# Nanobody variants against a bacterial PqqD family protein

A helix-borne phenylalanine lay between methionine side chains and a pair of aspartates at the binding site on the target, a bacterial PqqD family protein. A neighboring strand formed one edge of the site. The binder was a 121-residue nanobody, numbered sequentially along its chain rather than by an antibody convention. All structures and binding effects were model predictions, and experiments might show otherwise.

Target sequence: MHEEDNLNLHPDILFRAVPPEGVLVDQRVPSVMVVNATGLRMLEMIREKGSRKAVILALADEYEALAETISADVDAFLDDLRSRDMLS

Starting nanobody: EVQLVESGGGLVQPGRSLTLSCAASGFTVGLYRITWYRQAPGKQRELVAFIDAEGTDYADSVKGRFTISRDNAKNSIYLQMNSLRPEDTALYYCAAQRDHFAGDSDEPDYWGQGTQVTVSS

Predicted complex (target, then binder):
């Protein structure tokens, strides 16, 4: 139930890059919101990697951050998505 | 455990310089908007400068005199304050905001306790 879970956005959640930002659409409400550059980057990594561990490793390399610190940042972002029911 | 610890404040004469530091732990500064605020007694808190993944910005009152910077390896933010004036006297503190979604609140997620800067005439 924990660790190593696959990461999937809820199927009714869509996003598109409008660099350096993004637009996220929740078809259930419906609602549209702007996502900033770092939020967009995390959404892209979730889509591309599909796993928490892979996202953490990629972001740690990209941001030159300690893996344990970046994992806390990733988990905080995932908690934000969960609080909005945006993960399946 | 998240912490923001400011340092570098003190008493200086007008026209002098100070460098403030904001050391972060428990989060990655490069993923956050980091803002320096200041508040003088009896005045409203004001934004001094911020830095995020997009760049930097400054309040008009400090533009050209103050410079914000980030050192990712040290997970720290700095505020170089040049040409200090008596009106720069305030408690300076840093704050961090995830700000991934435009939305409900612009309130920072984490706050430091501050470092006092006093510019005596």
């Amino acid at each position: 139930m924990h660790e190593e879970d696959n990461l999937n956005l809820h199927p009714d959640i869509l996003f598109r890059a409008v660099p350096p930002e993004g637009v996220l659409v929740d078809q259930r409400v419906p609602s549209v919101m702007v996502v900033n550059a770092t939020g967009l980057r995390m959404l892209e990594m979730i889509r591309e990697k599909g796993s928490r561990k892979a996202v953490i490793l990629a972001l740690a390399d990209e941001y030159e951050a300690l893996a344990e610190t970046i994992s806390a940042d990733v988990d905080a972002f995932l908690d934000d998505l969960r609080s909005r029911d945006m993960l399946s | 455990e998240v912490q923001l610890v400011e340092s570098g404040g003190g008493l200086v004469q007008p026209g002098r310089s100070l460098t403030l530091s904001c050391a972060a732990s428990g989060f990655t500064v490069g993923l956050y908007r980091i803002t320096w605020y200041r508040q003088a007694p009896g005045k409203q808190r004001e934004l001094v400068a911020f830095i995020d993944a997009e760049g930097t910005d400054y309040a008009d009152s400090v533009k050209g005199r103050f410079t914000i910077s980030r050192d990712n390896a040290k997970n720290s933010i700095y505020l170089q304050m040049n040409s200090l004036r008596p009106e720069d006297t305030a408690l300076y503190y840093c704050a961090a905001q995830r700000d991934h979604f435009a939305g409900d609140s612009d309130e920072p997620d984490y706050w430091g306790q501050g470092t006092q800067v006093t510019v005596s005439s």

Each trial was made from, and compared with, the best design so far, called the baseline.

## L to N at position 31

Binder L31, in CDR1, lay against target T38, M42, Y63, I70 and D73. Its replacement by N was predicted to diminish binding greatly. No reliable complex was obtained for the variant. Asparagine is close to leucine in size but polar, so it probably suited this largely hydrophobic patch poorly.

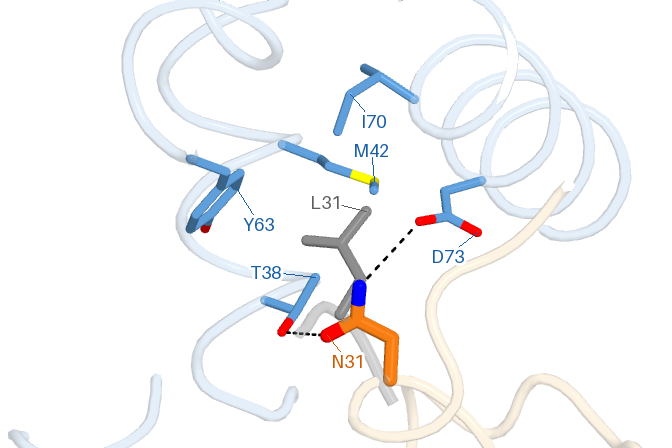
L to N at position 31, with the old side chain in gray, the new one in orange, and target T38, M42, Y63, I70 and D73 in blue. Only one of the repeated predictions is pictured each time, with dashes for its possible hydrogen bonds; the text follows the consensus of the predictions, so the two can differ.

## G to S at position 30

Serine replaced binder G30, which only grazed target T38 and Y63. Predicted affinity was lower, and the binding geometry became uncertain. Because even a small side chain was unfavorable, the loop may have needed glycine's compactness or its backbone freedom.

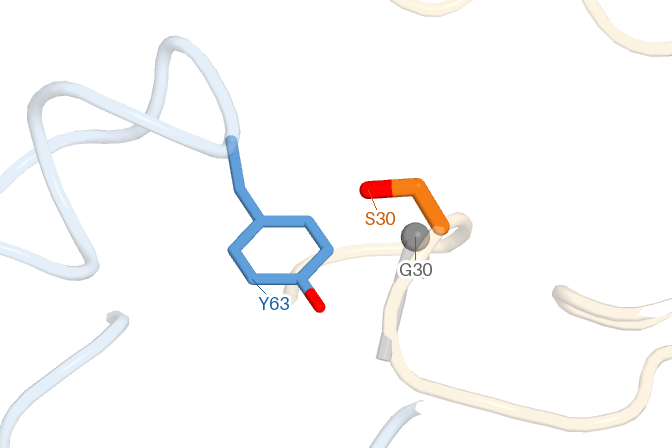
G to S at position 30, beside target Y63.

## G to D at position 30 and Y to F at position 32

This trial placed D at the lightly contacting position 30 and exchanged binder Y32, which hydrogen-bonded to target D73, for F. The pair was far inferior by the score and could not be placed reliably on the target. Losing glycine and adding a negative charge near an acidic helix were plausible causes, although the two replacements were not separated.

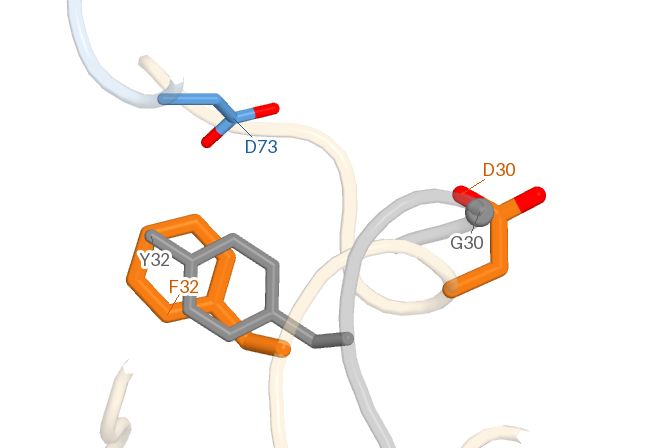
G to D at position 30 and Y to F at position 32, with target D73.

## T to H at position 28

Binder T28 touched target I70 and hydrogen-bonded to D73 through both backbone and side chain. Histidine here was expected to reduce affinity. Its contacts could not be assigned with confidence, but the larger ring probably could not reproduce the short reach of the threonine hydroxyl to the carboxylate.

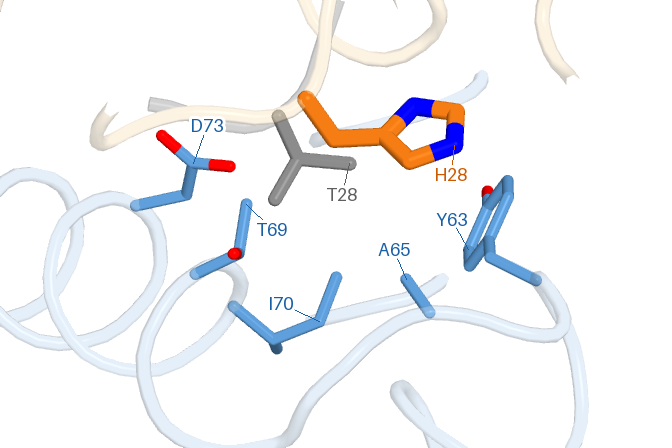
T to H at position 28, among target Y63, A65, T69, I70 and D73.

## H to R at position 100

In CDR3, binder H100 made a main-chain hydrogen bond with target N36, hydrogen-bonded to T38 and rested against T38, G39 and F77. Replacing it with R left predicted affinity about the same, and the baseline was retained. R100 kept the main-chain bond and the contacts with target G39 and F77 but lost those with T38, suggesting that the histidine's side-chain hydrogen bond was dispensable.

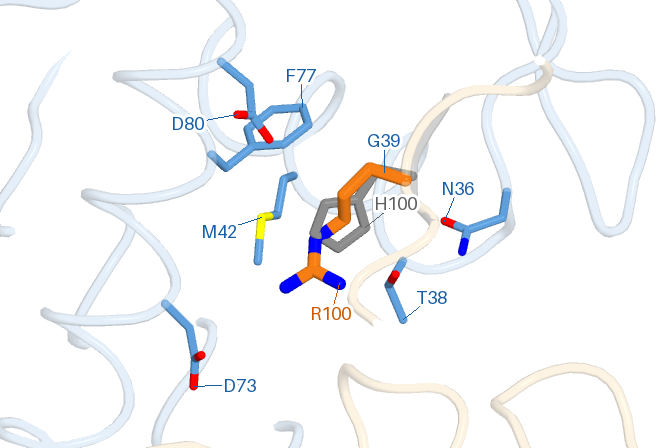
H to R at position 100, with target residues including N36, T38, G39 and F77.

## G to P at position 30 and L to G at position 31

Proline replaced binder G30, at the fringe of the interface, while glycine replaced L31, which covered the target patch around M42, Y63 and I70. Predicted affinity was much lower, with no dependable binding orientation. Proline restricts the backbone and glycine offers no side chain to bury, so either could have been responsible.

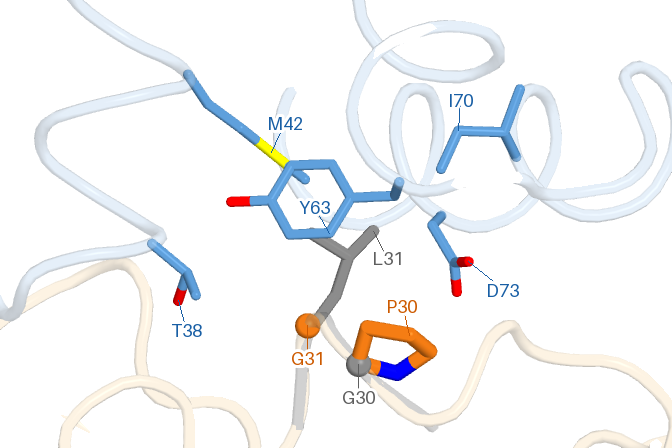
G to P at position 30 and L to G at position 31, laid onto the baseline pose beside target T38, M42, Y63, I70 and D73.

## F to L at position 27

Binder F27, in marginal contact with target T69 and D73, was changed to L. The variant was comparable by the score and was not adopted. L27 made the same faint contacts, while binder H100 lost its hydrogen bond to target T38. A smaller hydrophobic side chain appeared adequate here.

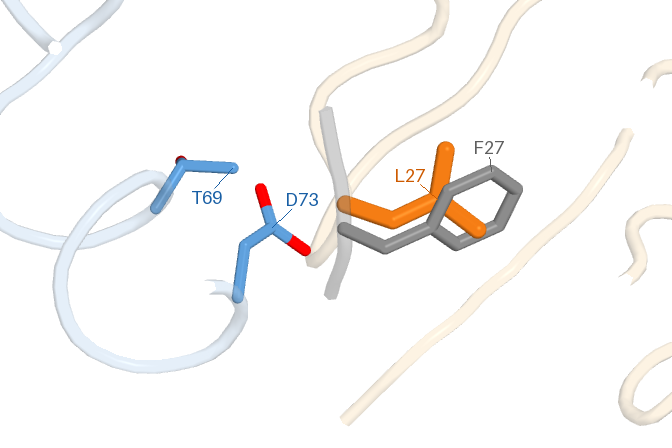
F to L at position 27, near target T69 and D73.

## Q to K at position 97 and H to F at position 100

Lysine replaced binder Q97, which had no persistent target contact, and phenylalanine replaced H100, which sat against target T38, G39 and F77. Together they were predicted to boost binding, and both entered the baseline.

F100 kept those packing contacts and the main-chain bond to target N36, gave up the hydrogen bond to T38, and reached M42. Binder D99 also gained a backbone hydrogen bond to target T38, and binder F101 a contact with target D80. A nonpolar ring probably suited the pocket better, although K97, which stayed clear of the target, could have contributed indirectly.

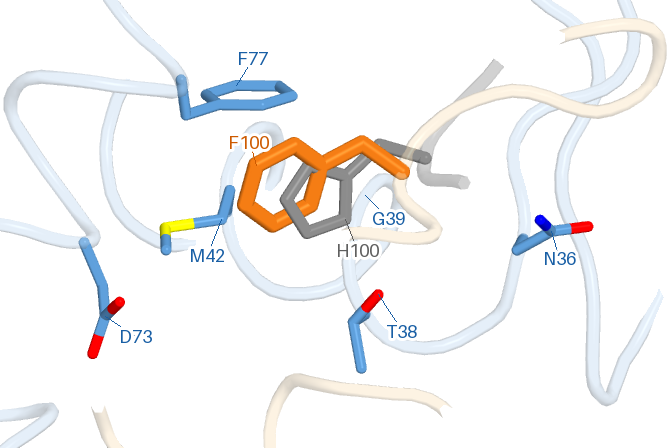
H to F at position 100, with target N36, T38, G39, M42, D73 and F77.

## F to E at position 27

Glutamate was next tried in place of binder F27, which brushed target T69 and D73. This replacement was expected to reduce affinity sharply, and it yielded no trustworthy complex. Such slight contacts did not explain the loss. Since leucine had been tolerated, hydrophobic bulk may have supported the shape of CDR1, or the new charge may have been repelled by target D73.

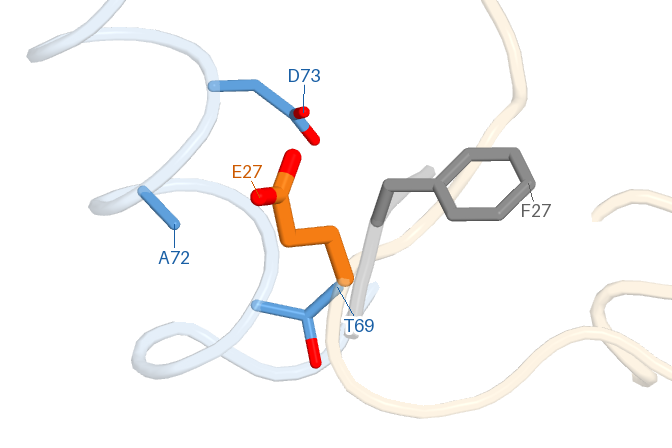
F to E at position 27, superimposed on the baseline pose with target T69, A72 and D73.

## D to I at position 99 and F to W at position 101

Binder D99, which hydrogen-bonded to target N36 and T38, became I, and binder F101, which contacted target M33, V35, F77 and D80, became W. Predicted affinity was essentially unchanged, so the baseline stood.

I99 made only a backbone hydrogen bond to target N36. W101 left target F77 but extended to L24, L81, R84 and M86 and hydrogen-bonded to D80. A gain at one position may have offset a loss at the other.

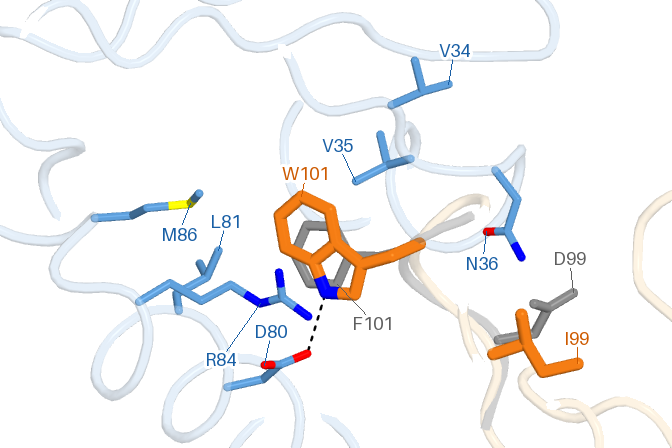
D to I at position 99 and F to W at position 101, with target V34, V35, N36, D80, L81, R84 and M86.

## Y to F at position 32 and D to E at position 104

This trial exchanged binder Y32, a hydrogen-bond partner of target D73, for F, and binder D104, which lacked a stable contact, for E. The variant was superior by the score, and both replacements were carried forward.

F32 only skimmed target D73. E104 formed a salt bridge with target R84, despite approaching the like-charged D80. The longer reach of glutamate was a plausible benefit, but neither replacement was tested alone. The result also suggested that D30 had been the main liability in the earlier pairing with F32.

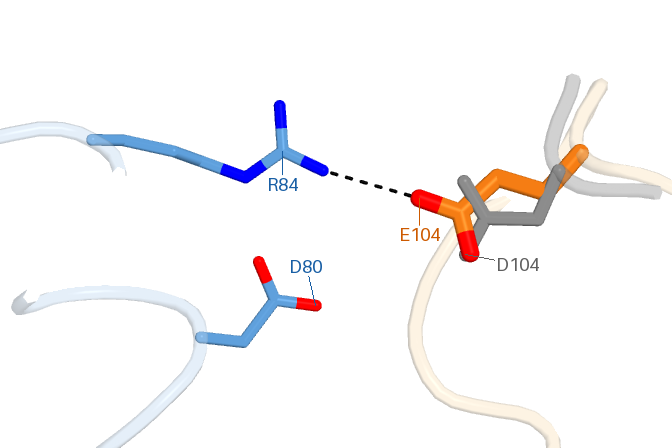
D to E at position 104, beside target D80 and R84.

## F to T at position 100 and A to F at position 102

Threonine replaced binder F100, seated against target T38, G39, M42 and F77, and phenylalanine replaced binder A102, which touched target V34 and paired with its backbone. The combination was predicted to diminish binding severely. No credible arrangement of the complex emerged. Threonine may have underfilled the pocket, the new ring may have crowded the target strand, or both.

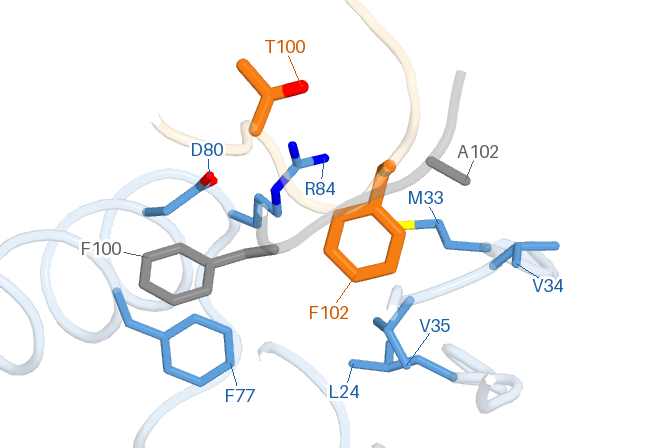
F to T at position 100 and A to F at position 102, overlaid on the baseline pose with target residues including M33, V34, V35 and F77.

## R to N at position 98 and A to T at position 102

Binder R98, which formed a salt bridge with target D73 and touched A76, was changed to N, while binder A102, opposite target V34, was changed to T. Predicted affinity was far lower.

N98 made no lasting target contact, whereas T102 kept the main-chain bond to target V34 and leaned on N36. Among other shifts, binder L31 lost target M42 and binder E54 lost a hydrogen bond to target A37, although binder F101 gained target L24 and L81. The missing salt bridge was a likely cause, but an effect of the branched threonine could not be excluded.

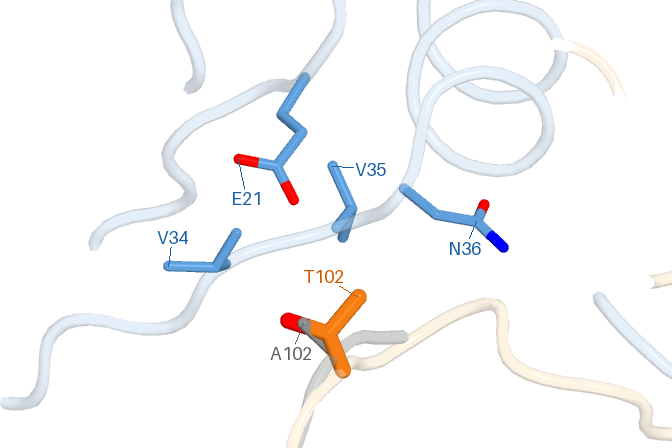
A to T at position 102, with target E21, V34, V35 and N36.

## F to G at position 101

The ring of binder F101 lay across target M33, V35, F77 and D80, and its backbone hydrogen-bonded to N36. With G in its place, the design was greatly inferior by the score and had no well-defined binding mode. Removing the ring presumably emptied the groove between strand and helix and loosened CDR3.

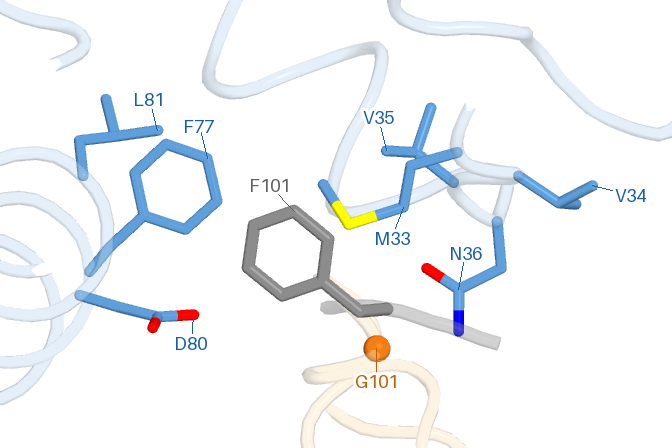
F to G at position 101, with target residues including M33, V35, F77 and D80.

## F to W at position 101

The same binder F101, in the groove lined by target M33, V35 and F77, was replaced by W, this time with binder D99 intact. The replacement was expected to enhance affinity and joined the baseline.

W101 preserved the earlier contacts, added target L24, L81 and R84, and hydrogen-bonded to D80. Binder D99 gained a backbone bond to target N36, and binder E104 no longer sat close to target D80. The indole probably filled the groove more fully while supplying a donor that phenylalanine lacks. I99 may have masked this benefit earlier, though the baselines also differed.

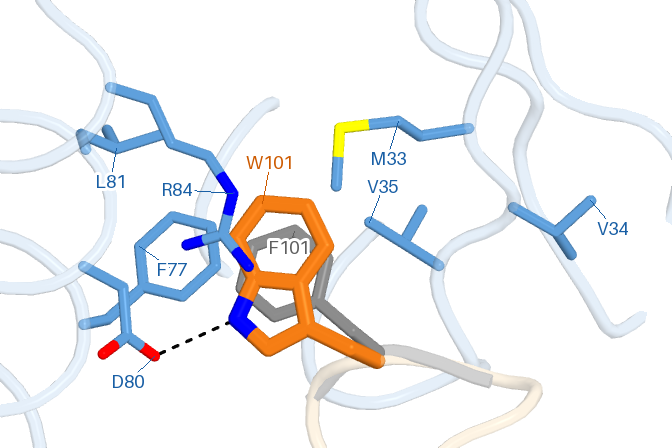
F to W at position 101, with target M33, V34, V35, F77, D80, L81 and R84.

## D to R at position 99 and F to Y at position 100

Arginine replaced binder D99, hydrogen-bonded to target N36 and T38, and tyrosine replaced binder F100, whose contacts included target M42 and F77. The pair was predicted to diminish binding.

R99 retained only a backbone bond to target N36, and Y100 lost target M42. Binder W101 reached target M86 but gave up its bond to N36 and its packing against F77 and D80. A hydroxyl in a nonpolar pocket, the loss of the aspartate's contacts, or both may have displaced the loop.

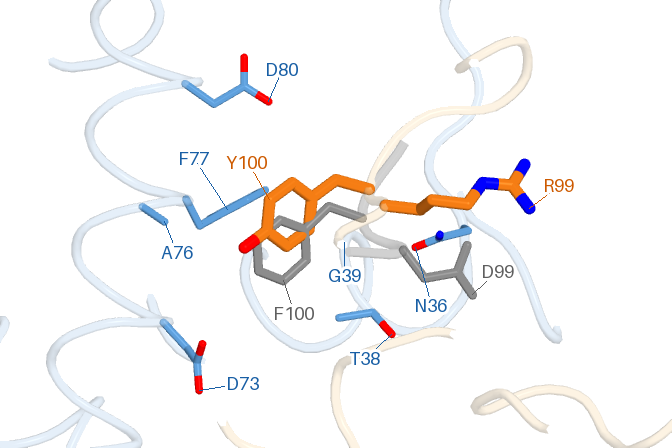
D to R at position 99 and F to Y at position 100, with target residues including N36, T38, G39 and F77.

## G to D at position 103

Binder G103 had no consistent contact with the target. Changing it to D made no appreciable difference to predicted binding, and glycine was kept. D103 likewise stayed off the target, probably leaving its charge in solvent.

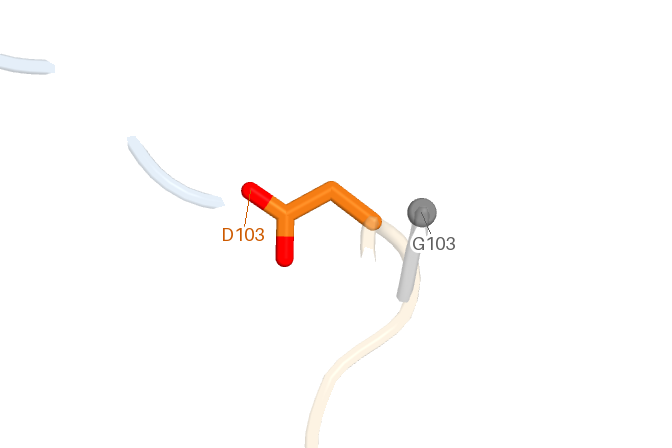
G to D at position 103, with no target residue near enough to be drawn.

## A to I at position 53

In CDR2, isoleucine replaced binder A53, which lightly touched target A37 and T38. Predicted affinity was lower. I53 packed against both residues, but binder L31 lost target M42, and binder D99 lost its backbone bonds to target N36 and T38. The added bulk appeared to gain local contact by unseating the other loops.

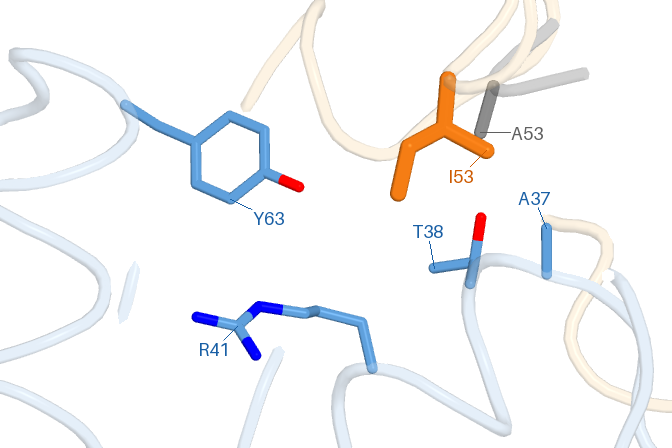
A to I at position 53, beside target A37, T38, R41 and Y63.

## G to L at position 30 and W to M at position 101

Leucine replaced binder G30, which grazed target T38 and Y63, and methionine replaced binder W101, which filled the groove and hydrogen-bonded to target D80. These replacements were expected to reduce affinity substantially, and the variant's contacts could not be established. Both were plausible causes, since no variant lacking G30 had been tolerated and methionine has neither the breadth nor the donor of an indole.

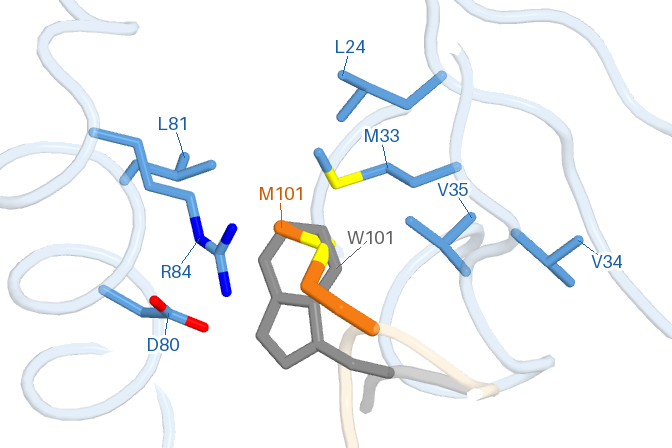
W to M at position 101, with target L24, M33, V34, V35, D80, L81 and R84.

## The best design and the preferences of the site

The best design combined Y to F at position 32, Q to K at position 97, H to F at position 100, F to W at position 101 and D to E at position 104. It was far superior to the start by the score, and its interface was predicted with confidence.

Final nanobody: EVQLVESGGGLVQPGRSLTLSCAASGFTVGLFRITWYRQAPGKQRELVAFIDAEGTDYADSVKGRFTISRDNAKNSIYLQMNSLRPEDTALYYCAAKRDFWAGESDEPDYWGQGTQVTVSS

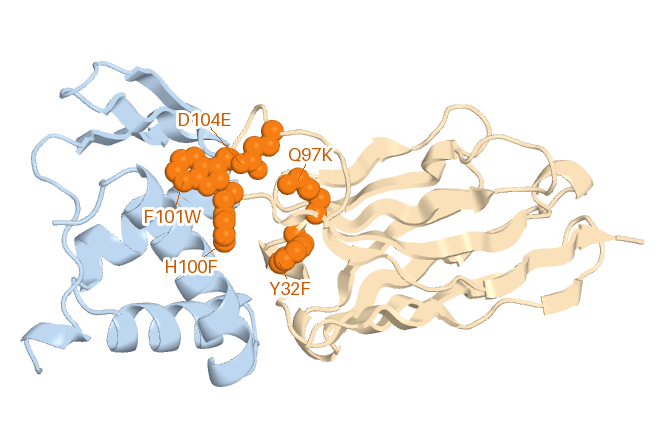
The final complex, with the target in pale blue, the binder in pale orange and side chains that differ from the start as orange spheres.

The predictions favored three hydrophobic anchors on the binder: L31 on target M42, Y63 and I70, F100 against target G39, M42 and F77, and W101 in the groove beside target D80. Around them, binder T28 and R98 offered target D73 a hydroxyl and a positive charge, binder D99 hydrogen-bonded to target N36 and T38, and the backbones of binder F100 and A102 paired with target N36 and V34. Support for F32, K97, R98, D99, F100, A102 and E104 rested on paired replacements and was less direct.

The predictions also favored glycine at binder position 30, a hydrophobic residue at 27, and small side chains at 53 and probably 102. They disfavored stripping an anchor or making it small and polar, placing acidic residues at 27 or 30, and adding bulk at the rim that cost contacts in the center.